The target is a DUF721 domain-containing protein from Acidobacteriota, possibly one domain of a longer chain. The site combines a helix, neighbouring strands and their loops, and the binder is a nanobody. All structures and outcomes here are model predictions, with none measured in an experiment.

Target: MRPPGGFSPLEAAADGVLRRMSSGESALLWIQARWPRIVGEPLSRKIAPAALSGRRLTLSLLDPSWRKPVEAALPELEKKLAVELPRVRPWVVLRKGDA

Starting nanobody: EVQLVESGGGLVQPGGSLRLSCAASGRTSSLPVMAWFRQAPGQEREFVAGIKVATGNTLYADSVRGRFTNSRDNSKNTLYLQMNSLRAEDTAVYYCAATDRYSLDDIEGSSSYAYWGQGTLVTVSS

This is the structural model for those sequences.
């Protein structure tokens, strides 16, 4: 059982390095690895982070029937992502051609 | 239906400033994104800045970052573009654009926007 906030020293160092990486590819991988924690399990099954270019975070819609509910939730999701990623402060868009 | 009307264009010397306005009318409360584009003679329309209407979160093109400020007055349904440190290459017709969805693969592409104003001319000349 892990105590609150308890990574091993090695795990904490690795996580800290990944969080501080500012390149688009590294930041995208960090977001992808933590996605269910960031947006919650239910939403993580409906949308996925697909690309990051500067501040622009592109999400793919995994279930096309959920387009309208996801669009309605984007402002609140963007606020939550700004808290989780204060250096990036993503500008969130939803990719049109999701499959 | 949404109508967009730009104003505030004019002639200004290099290094000068202008503030453009875009008045939105009609069904404006459901527009998630508004943007400024510009088009110089012989060029395609170029994205300048976009704003999330609900939050004020703004994305700028690299060519204008630090010089232009995008903002919105929700009480007047008006988008502003404050342009500082103007250069000759900023000479263009400036267009206001809007879309009724967040589903934008290419927010910098003009084809992503459903509503357009008629444009206002900005000329930067010594």
């Amino acid at each position: 059982m892990r105590p609150p906030g308890g990574f091993s020293p090695l795990e904490a160092a690795a996580d800290g390095v990944l969080r501080r990486m500012s390149s688009g590819e590294s930041a995208l991988l960090w977001i992808q690895a933590r996605w269910p924690r960031i947006v919650g399990e239910p939403l993580s099954r409906k949308i996925a982070p697909a690309a990051l270019s500067g501040r622009r975070l592109t999400l793919s819609l995994l279930d096309p029937s959920w387009r309208k509910p996801v669009e309605a939730a984007l402002p609140e999701l963007e606020k939550k992502l700004a808290v989780e990623l204060p250096r990036v402060r993503p500008w969130v868009v939803l990719r049109k051609g999701d499959a | 239906e949404v109508q967009l009307v730009e104003s505030g264009g004019g002639l200004v010397q290099p290094g000068g400033s202008l503030r453009l306005s875009c008045a939105a009318s009609g069904r404006t409360s459901s527009l998630p994104v508004m943007a400024w584009f510009r088009q110089a003679p012989g060029q395609e329309r170029e994205f300048v800045a976009g704003i999330k209407v609900a939050t004020g979160n703004t994305l700028y093109a690299d060519s204008v970052r630090g010089r232009f400020t995008n903002s919105r007055d929700n009480s007047k349904n008006t988008l502003y573009l404050q342009m500082n440190s103007l250069r000759a290459e900023d000479t263009a017709v400036y267009y206001c654009a809007a879309t009724d969805r967040y589903s934008l693969d290419d927010i910098e592409g003009s084809s992503s926007y459903a509503y357009w104003g008629q444009g206002t001319l900005v000329t930067v000349s010594s």

Numbering is sequential along each chain, with no antibody scheme. The nanobody's CDR2 loop starts out near the target's R55, E78 and W91, while CDR3 reaches L74 and P75 on the helix and the stretch from L94 to K96. Each round alters the nanobody and is compared with the baseline, the best design so far.

## Round 1: K52A/L59N

This CDR2 pair scores below the baseline and is dropped. The binder's K52 formed a salt bridge with the target's E78 and a hydrogen bond to its V92 backbone, and joined L59 against its W91. Alanine and asparagine plausibly offer too little in exchange, and the model cannot place the variant confidently.

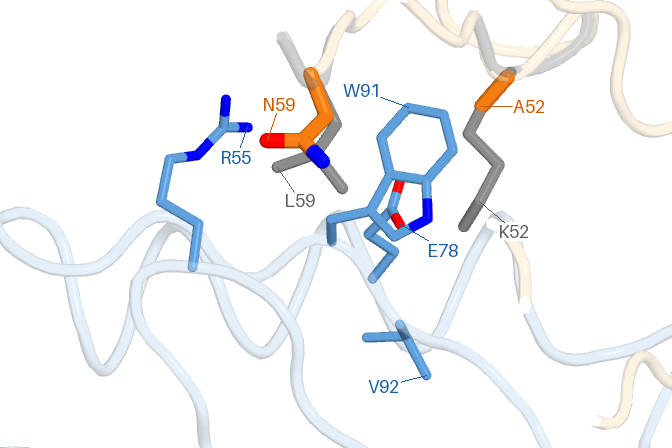
K52A/L59N overlaid on the earlier pose near R55, E78, W91 and V92, with old side chains gray, new ones orange and target residues blue. Each close-up shows one of several predicted models, with close polar atoms joined by dashes; the discussion ignores those that don't recur across predictions.

## Round 2: D105E/E108D

Swapping these CDR3 acids scores above the baseline, and both changes stay. The longer E105 still touches the target's R95 and bonds to its K96 backbone, though it stops packing on K96. The shorter D108 keeps the salt bridge to target R56. Such similar contacts leave the gain unexplained.

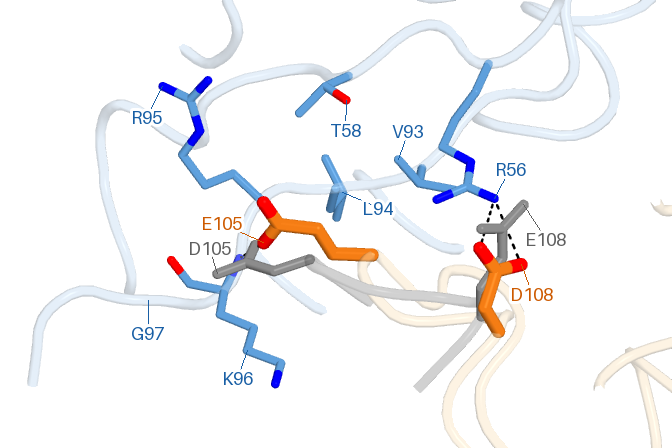
D105E/E108D beside the target's R56, R95 and K96.

## Round 3: G50R/T58D

The variant scores below the baseline and is discarded. In CDR2, G50 grazed the target's W91, and the T58 backbone bonded to target R55. With no reliable new pose, crowding by the arginine is only a guess.

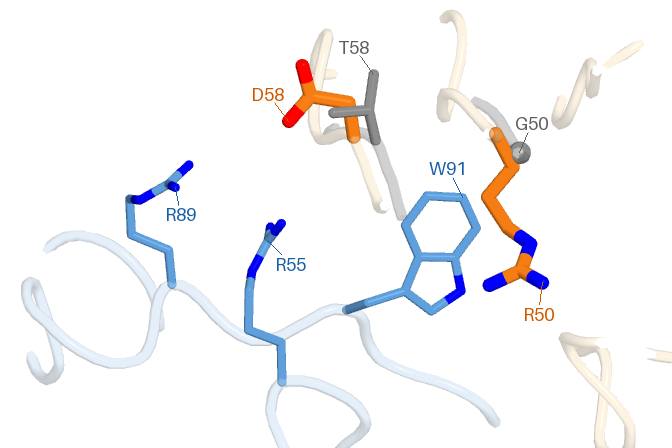
G50R/T58D near the target's R55, R89 and W91.

## Round 4: S103A

This lone CDR3 change scores above the baseline and is kept. Serine rested on the target's L94. Alanine also reaches V93 and forms a backbone-to-backbone hydrogen bond with L94, while the binder's Y102 settles against target E78. A small nonpolar side chain seems to suit this hydrophobic strand edge.

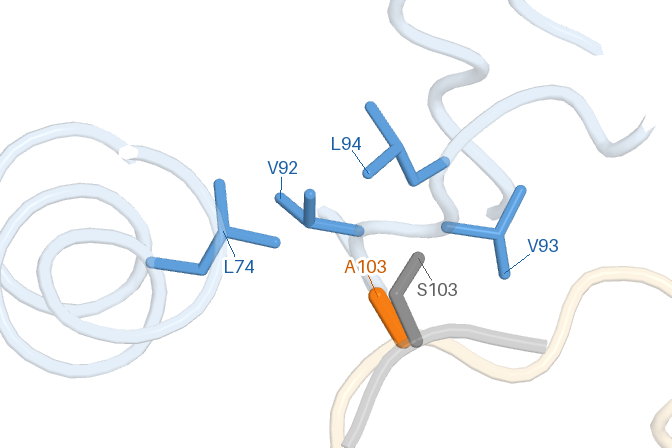
S103A with the target's L74, V92, V93 and L94.

## Round 5: Y102F

Removing one hydroxyl scores far below the baseline, so tyrosine stays. It lay across the target's L74, P75 and E78 and hydrogen-bonded to E78. Phenylalanine cannot make that bond and shifts to E71 and L74. In this version of CDR3, the hydroxyl may hold the ring in place.

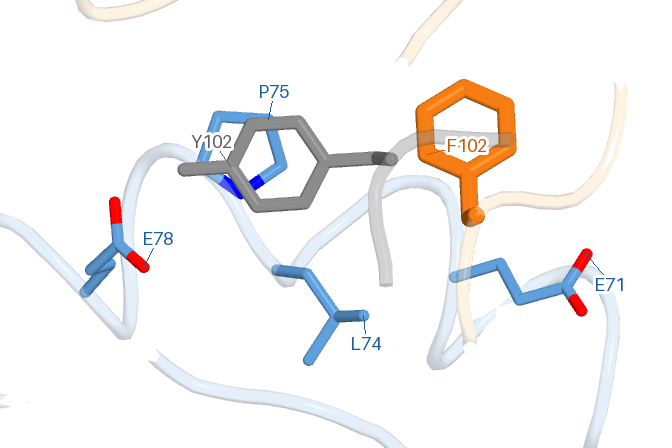
Y102F beside the target's E71, L74, P75 and E78.

## Round 6: Y102F/A103S

Together these score far below the baseline, and neither is kept. F102 again trades the target's P75 and E78 for E71. S103 finds a hydrogen bond to target R67 but gives up V93 and the backbone bond to L94. The new polar contact does not rescue the design.

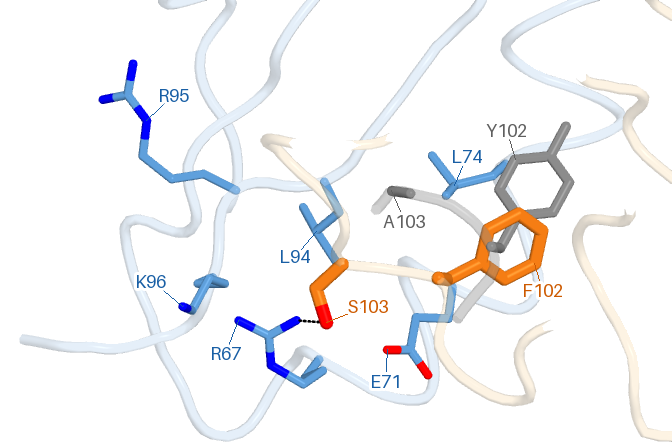
Y102F/A103S, with the old binder overlaid on the new pose, near the target's R67, E71, L74 and L94.

## Round 7: R101D/Y102F

The result scores below the baseline, which stands. The binder's R101 sat near the target's positive R67, but aspartate ends up near negative E71, exchanging one likely repulsion for another. F102 only brushes E71 and L74, and A103 loses its V93 packing and L94 backbone bond.

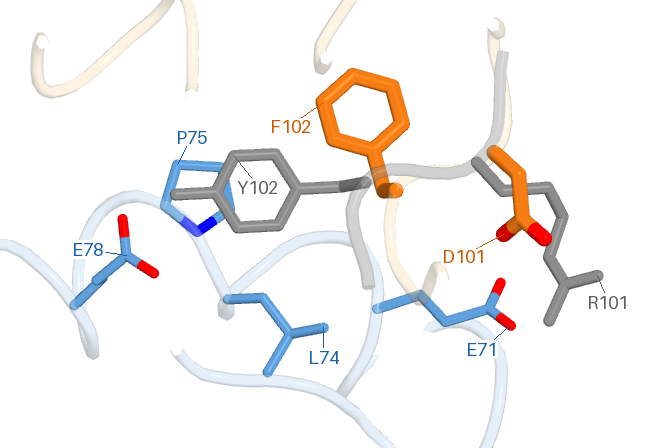
R101D/Y102F near the target's E71, L74, P75 and E78.

## Round 8: K52N/L59V/A103L

This trio scores far below the baseline and is set aside. No trustworthy pose emerges. Asparagine cannot replace the binder's K52 salt bridge to E78, valine has less reach toward the target's W91, and leucine may crowd its V93 and L94. Any of these could contribute.

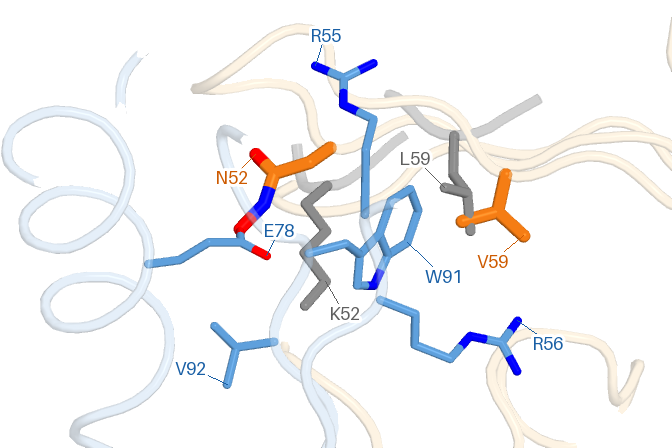
K52N/L59V, two of the changes, near the target's E78, W91 and V92.

## Round 9: E105D/D106N/D108N

Scoring far below the baseline, these CDR3 changes are dropped. Neutral N108 hardly meets the target's R56, where aspartate made a salt bridge. D105 packs on K96 instead of R95 and loses the backbone bond, while position 106 has no stable contact either way. Lost charge pairing is a plausible cause, though the binder's Y102 also leaves E78.

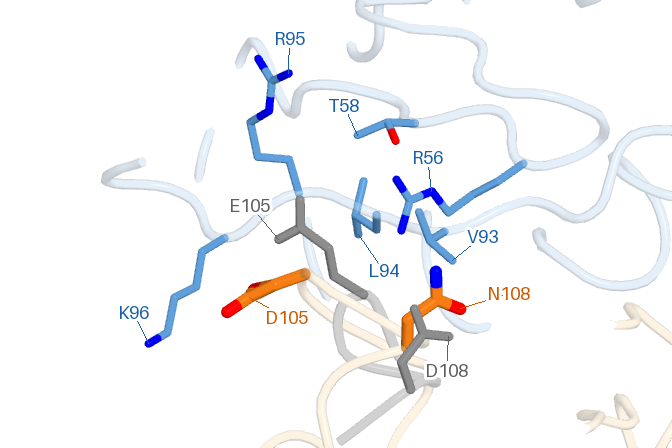
E105D and D108N beside the target's R56, R95 and K96.

## Round 10: L59Q/I107E

The pair scores far below the baseline and goes no further. Both positions, in CDR2 and CDR3, still pack on the target's W91, and E107 even adds a hydrogen bond to it. Polar groups probably pay for shedding water against this largely hydrophobic ring. The binder's Y102 also loses its packing on E78.

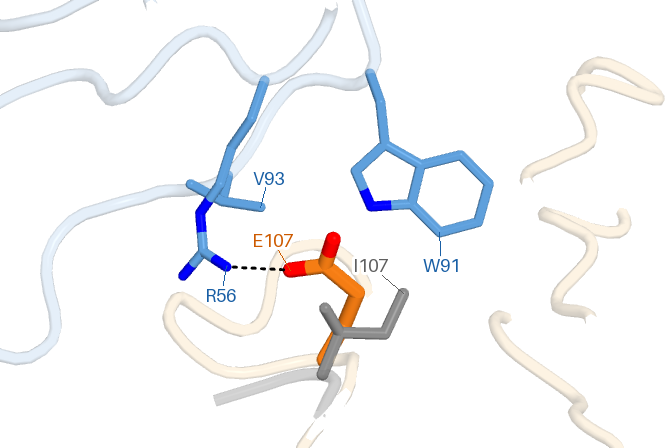
I107E with the target's R56, W91 and V93.

## Round 11: R101D/L104P/I107P

These changes score above the baseline and become part of it. P107 extends isoleucine's contact with the target's W91 to R56 and V93, while P104, like leucine, only skims V93. D101 now pairs with target R67, though still near E71, and the binder's D106 pairs with R56.

Meanwhile, Y102 moves to E71, giving up L74, P75 and its bond to E78. The prolines may stiffen CDR3 usefully, but no single change can claim the gain.

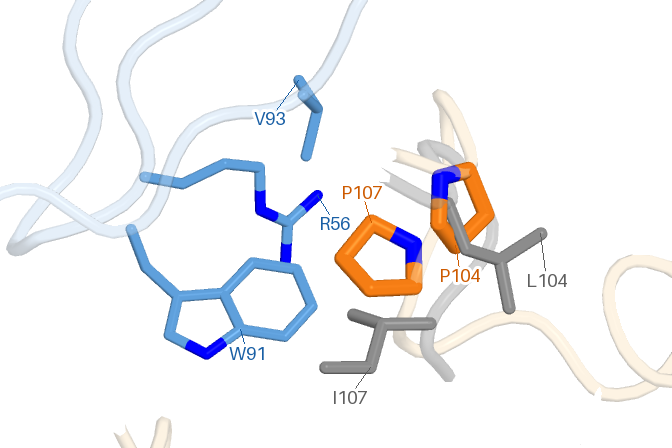
L104P and I107P near the target's R56, W91 and V93.

## Round 12: Y102F/S110P

This combination scores above the baseline and is carried forward. Position 102 leaves the target's E71 to lie across L74, P75 and E78. Neither serine nor proline at 110, in CDR3, holds a target contact. The binder's G50 gains a backbone bond to W91 and D101 a salt bridge to K96, while D106 lets go of R56.

Unlike in round 5, the tyrosine had no E78 bond to lose. Phenylalanine's value seems to depend on the surrounding loop, which P110 may help shape.

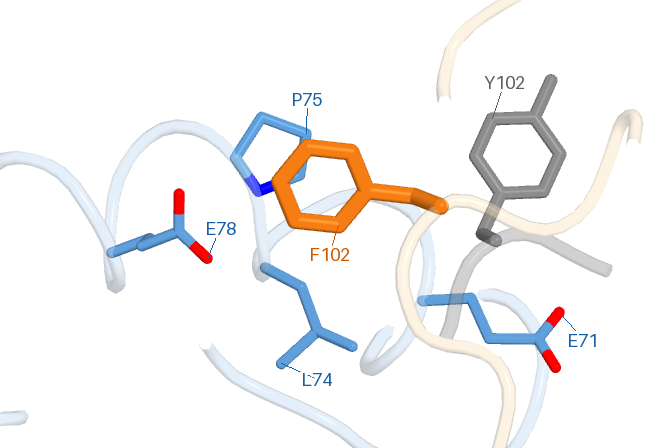
Y102F against the target's E71, L74, P75 and E78.

## Round 13: K52R/D108Y

The design scores below the baseline and is not retained. Arginine reproduces lysine's contacts with the target's E78, W91 and V92, but tyrosine forfeits the R56 salt bridge. The binder's V33 and G50 also lose hold of W91. The missing acid is a likely culprit, although arginine's bulk could matter too.

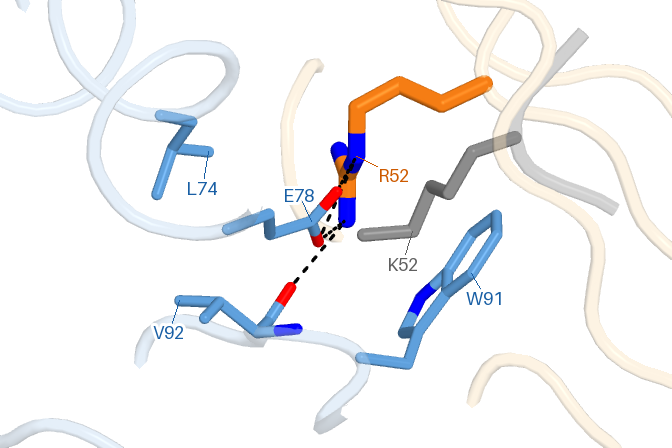
K52R with the target's L74, E78, W91 and V92.

## Round 14: T58L/L59V/D108Q

Here the variant scores far below the baseline and is discarded. L58 keeps the backbone bond to the target's R55, and V59 still touches W91. However, Q108 loses R56, and the binder's G50 and N57 lose their backbone bonds to W91. Every variant lacking an acid at 108 has fared worse, though always alongside other changes.

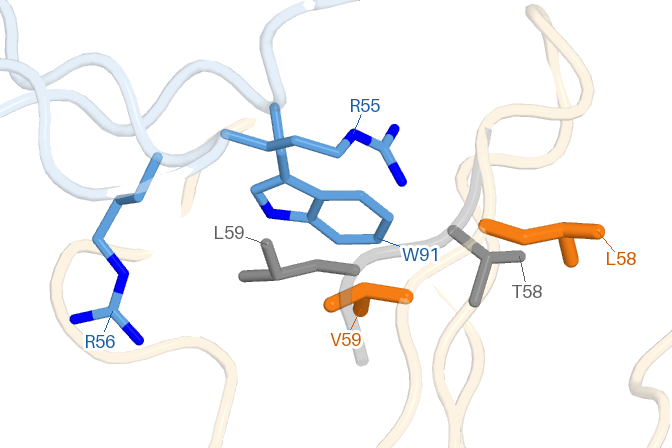
T58L/L59V near the target's R55, R56 and W91.

## Round 15: K52E/A103G/P104E

With a score far below the baseline, the set is dropped. Its pose is too uncertain to read. Glutamate at 52 would face the target's E78 with a like charge, glycine removes the methyl beside V92 to L94, and replacing P104 may loosen the loop.

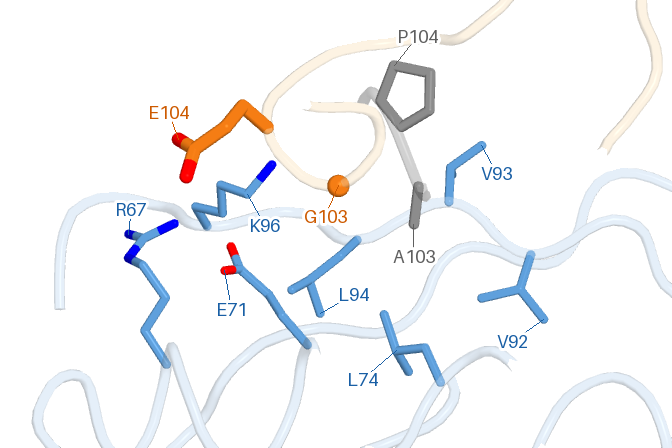
A103G/P104E overlaid on the earlier pose, near the target's V92, V93 and L94.

## Round 16: P32A/G109S/A114G

These changes score about level with the baseline, which remains in place. Position 32 in CDR1 and positions 109 and 114 in CDR3 make no lasting target contact before or after. CDR2 loses backbone bonds to the target's W91 but gains contacts with P75 and E78, perhaps an even trade.

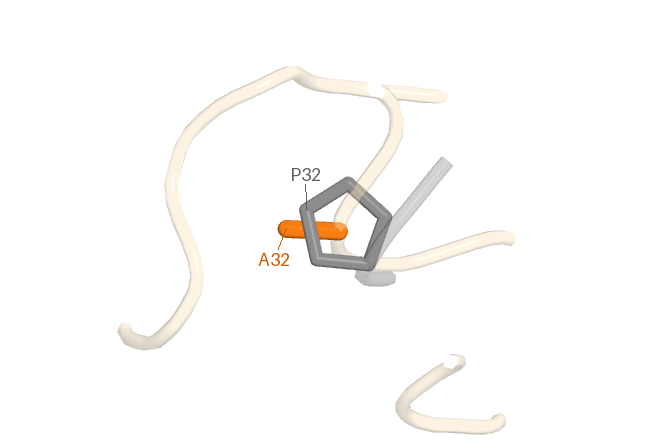
P32A, with no target residue close enough to draw.

## Round 17: N57Y/F102M

This pair scores far below the baseline and is left out. In CDR2, N57 bonded to the target's R55, E78 and P90 backbone, and both bonded to and packed on W91. Tyrosine, probably too large for that network, merely rests on E78. Flexible M102 abandons the ring's patch on the helix for E71, and the binder's D101 loses K96.

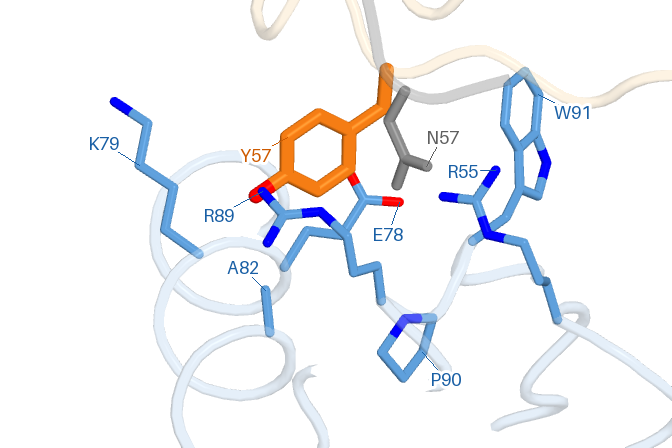
N57Y among the target's R55, E78, P90 and W91.

## What the target wants

The best design comes from round 12: EVQLVESGGGLVQPGGSLRLSCAASGRTSSLPVMAWFRQAPGQEREFVAGIKVATGNTLYADSVRGRFTNSRDNSKNTLYLQMNSLRAEDTAVYYCAATDDFAPEDPDGPSSYAYWGQGTLVTVSS

It scores far above the start, with a confidently predicted interface. All its changes lie in CDR3: R101D/Y102F/S103A/L104P/D105E/I107P/E108D/S110P.

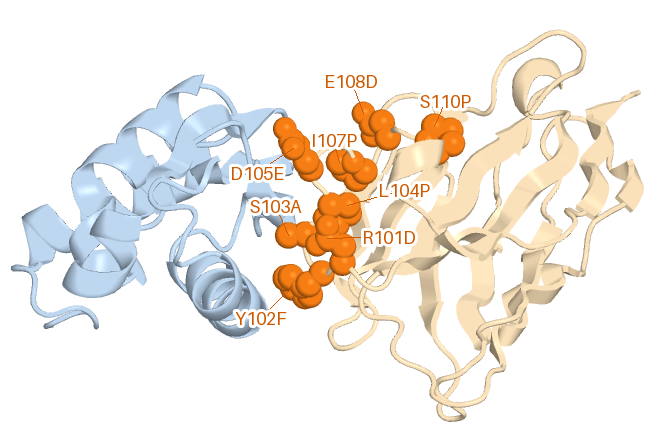
The final complex, with the target pale blue, the binder pale orange and changed side chains as orange spheres.

The predictions favor keeping the starting CDR2, with K52 pairing with the target's E78 and compact, polar N57 bridging R55, E78 and the P90 backbone. Around the target's W91, they favor the nonpolar V33, L59 and P107.

In CDR3, they favor an acid at 108 for the target's R56, with D101 and E105 near its K96 and R95. Position 103 suits alanine against the strand, the clearest isolated gain. Position 102 suits an aromatic ring by the helix: tyrosine where it bonds to E78, phenylalanine in the final proline-rich loop.

Most other preferences come from grouped changes and are less certain. On that evidence, avoid removing the charges at 52 and 108, making 59 and 107 polar, or adding bulk at 50, 57 and 103.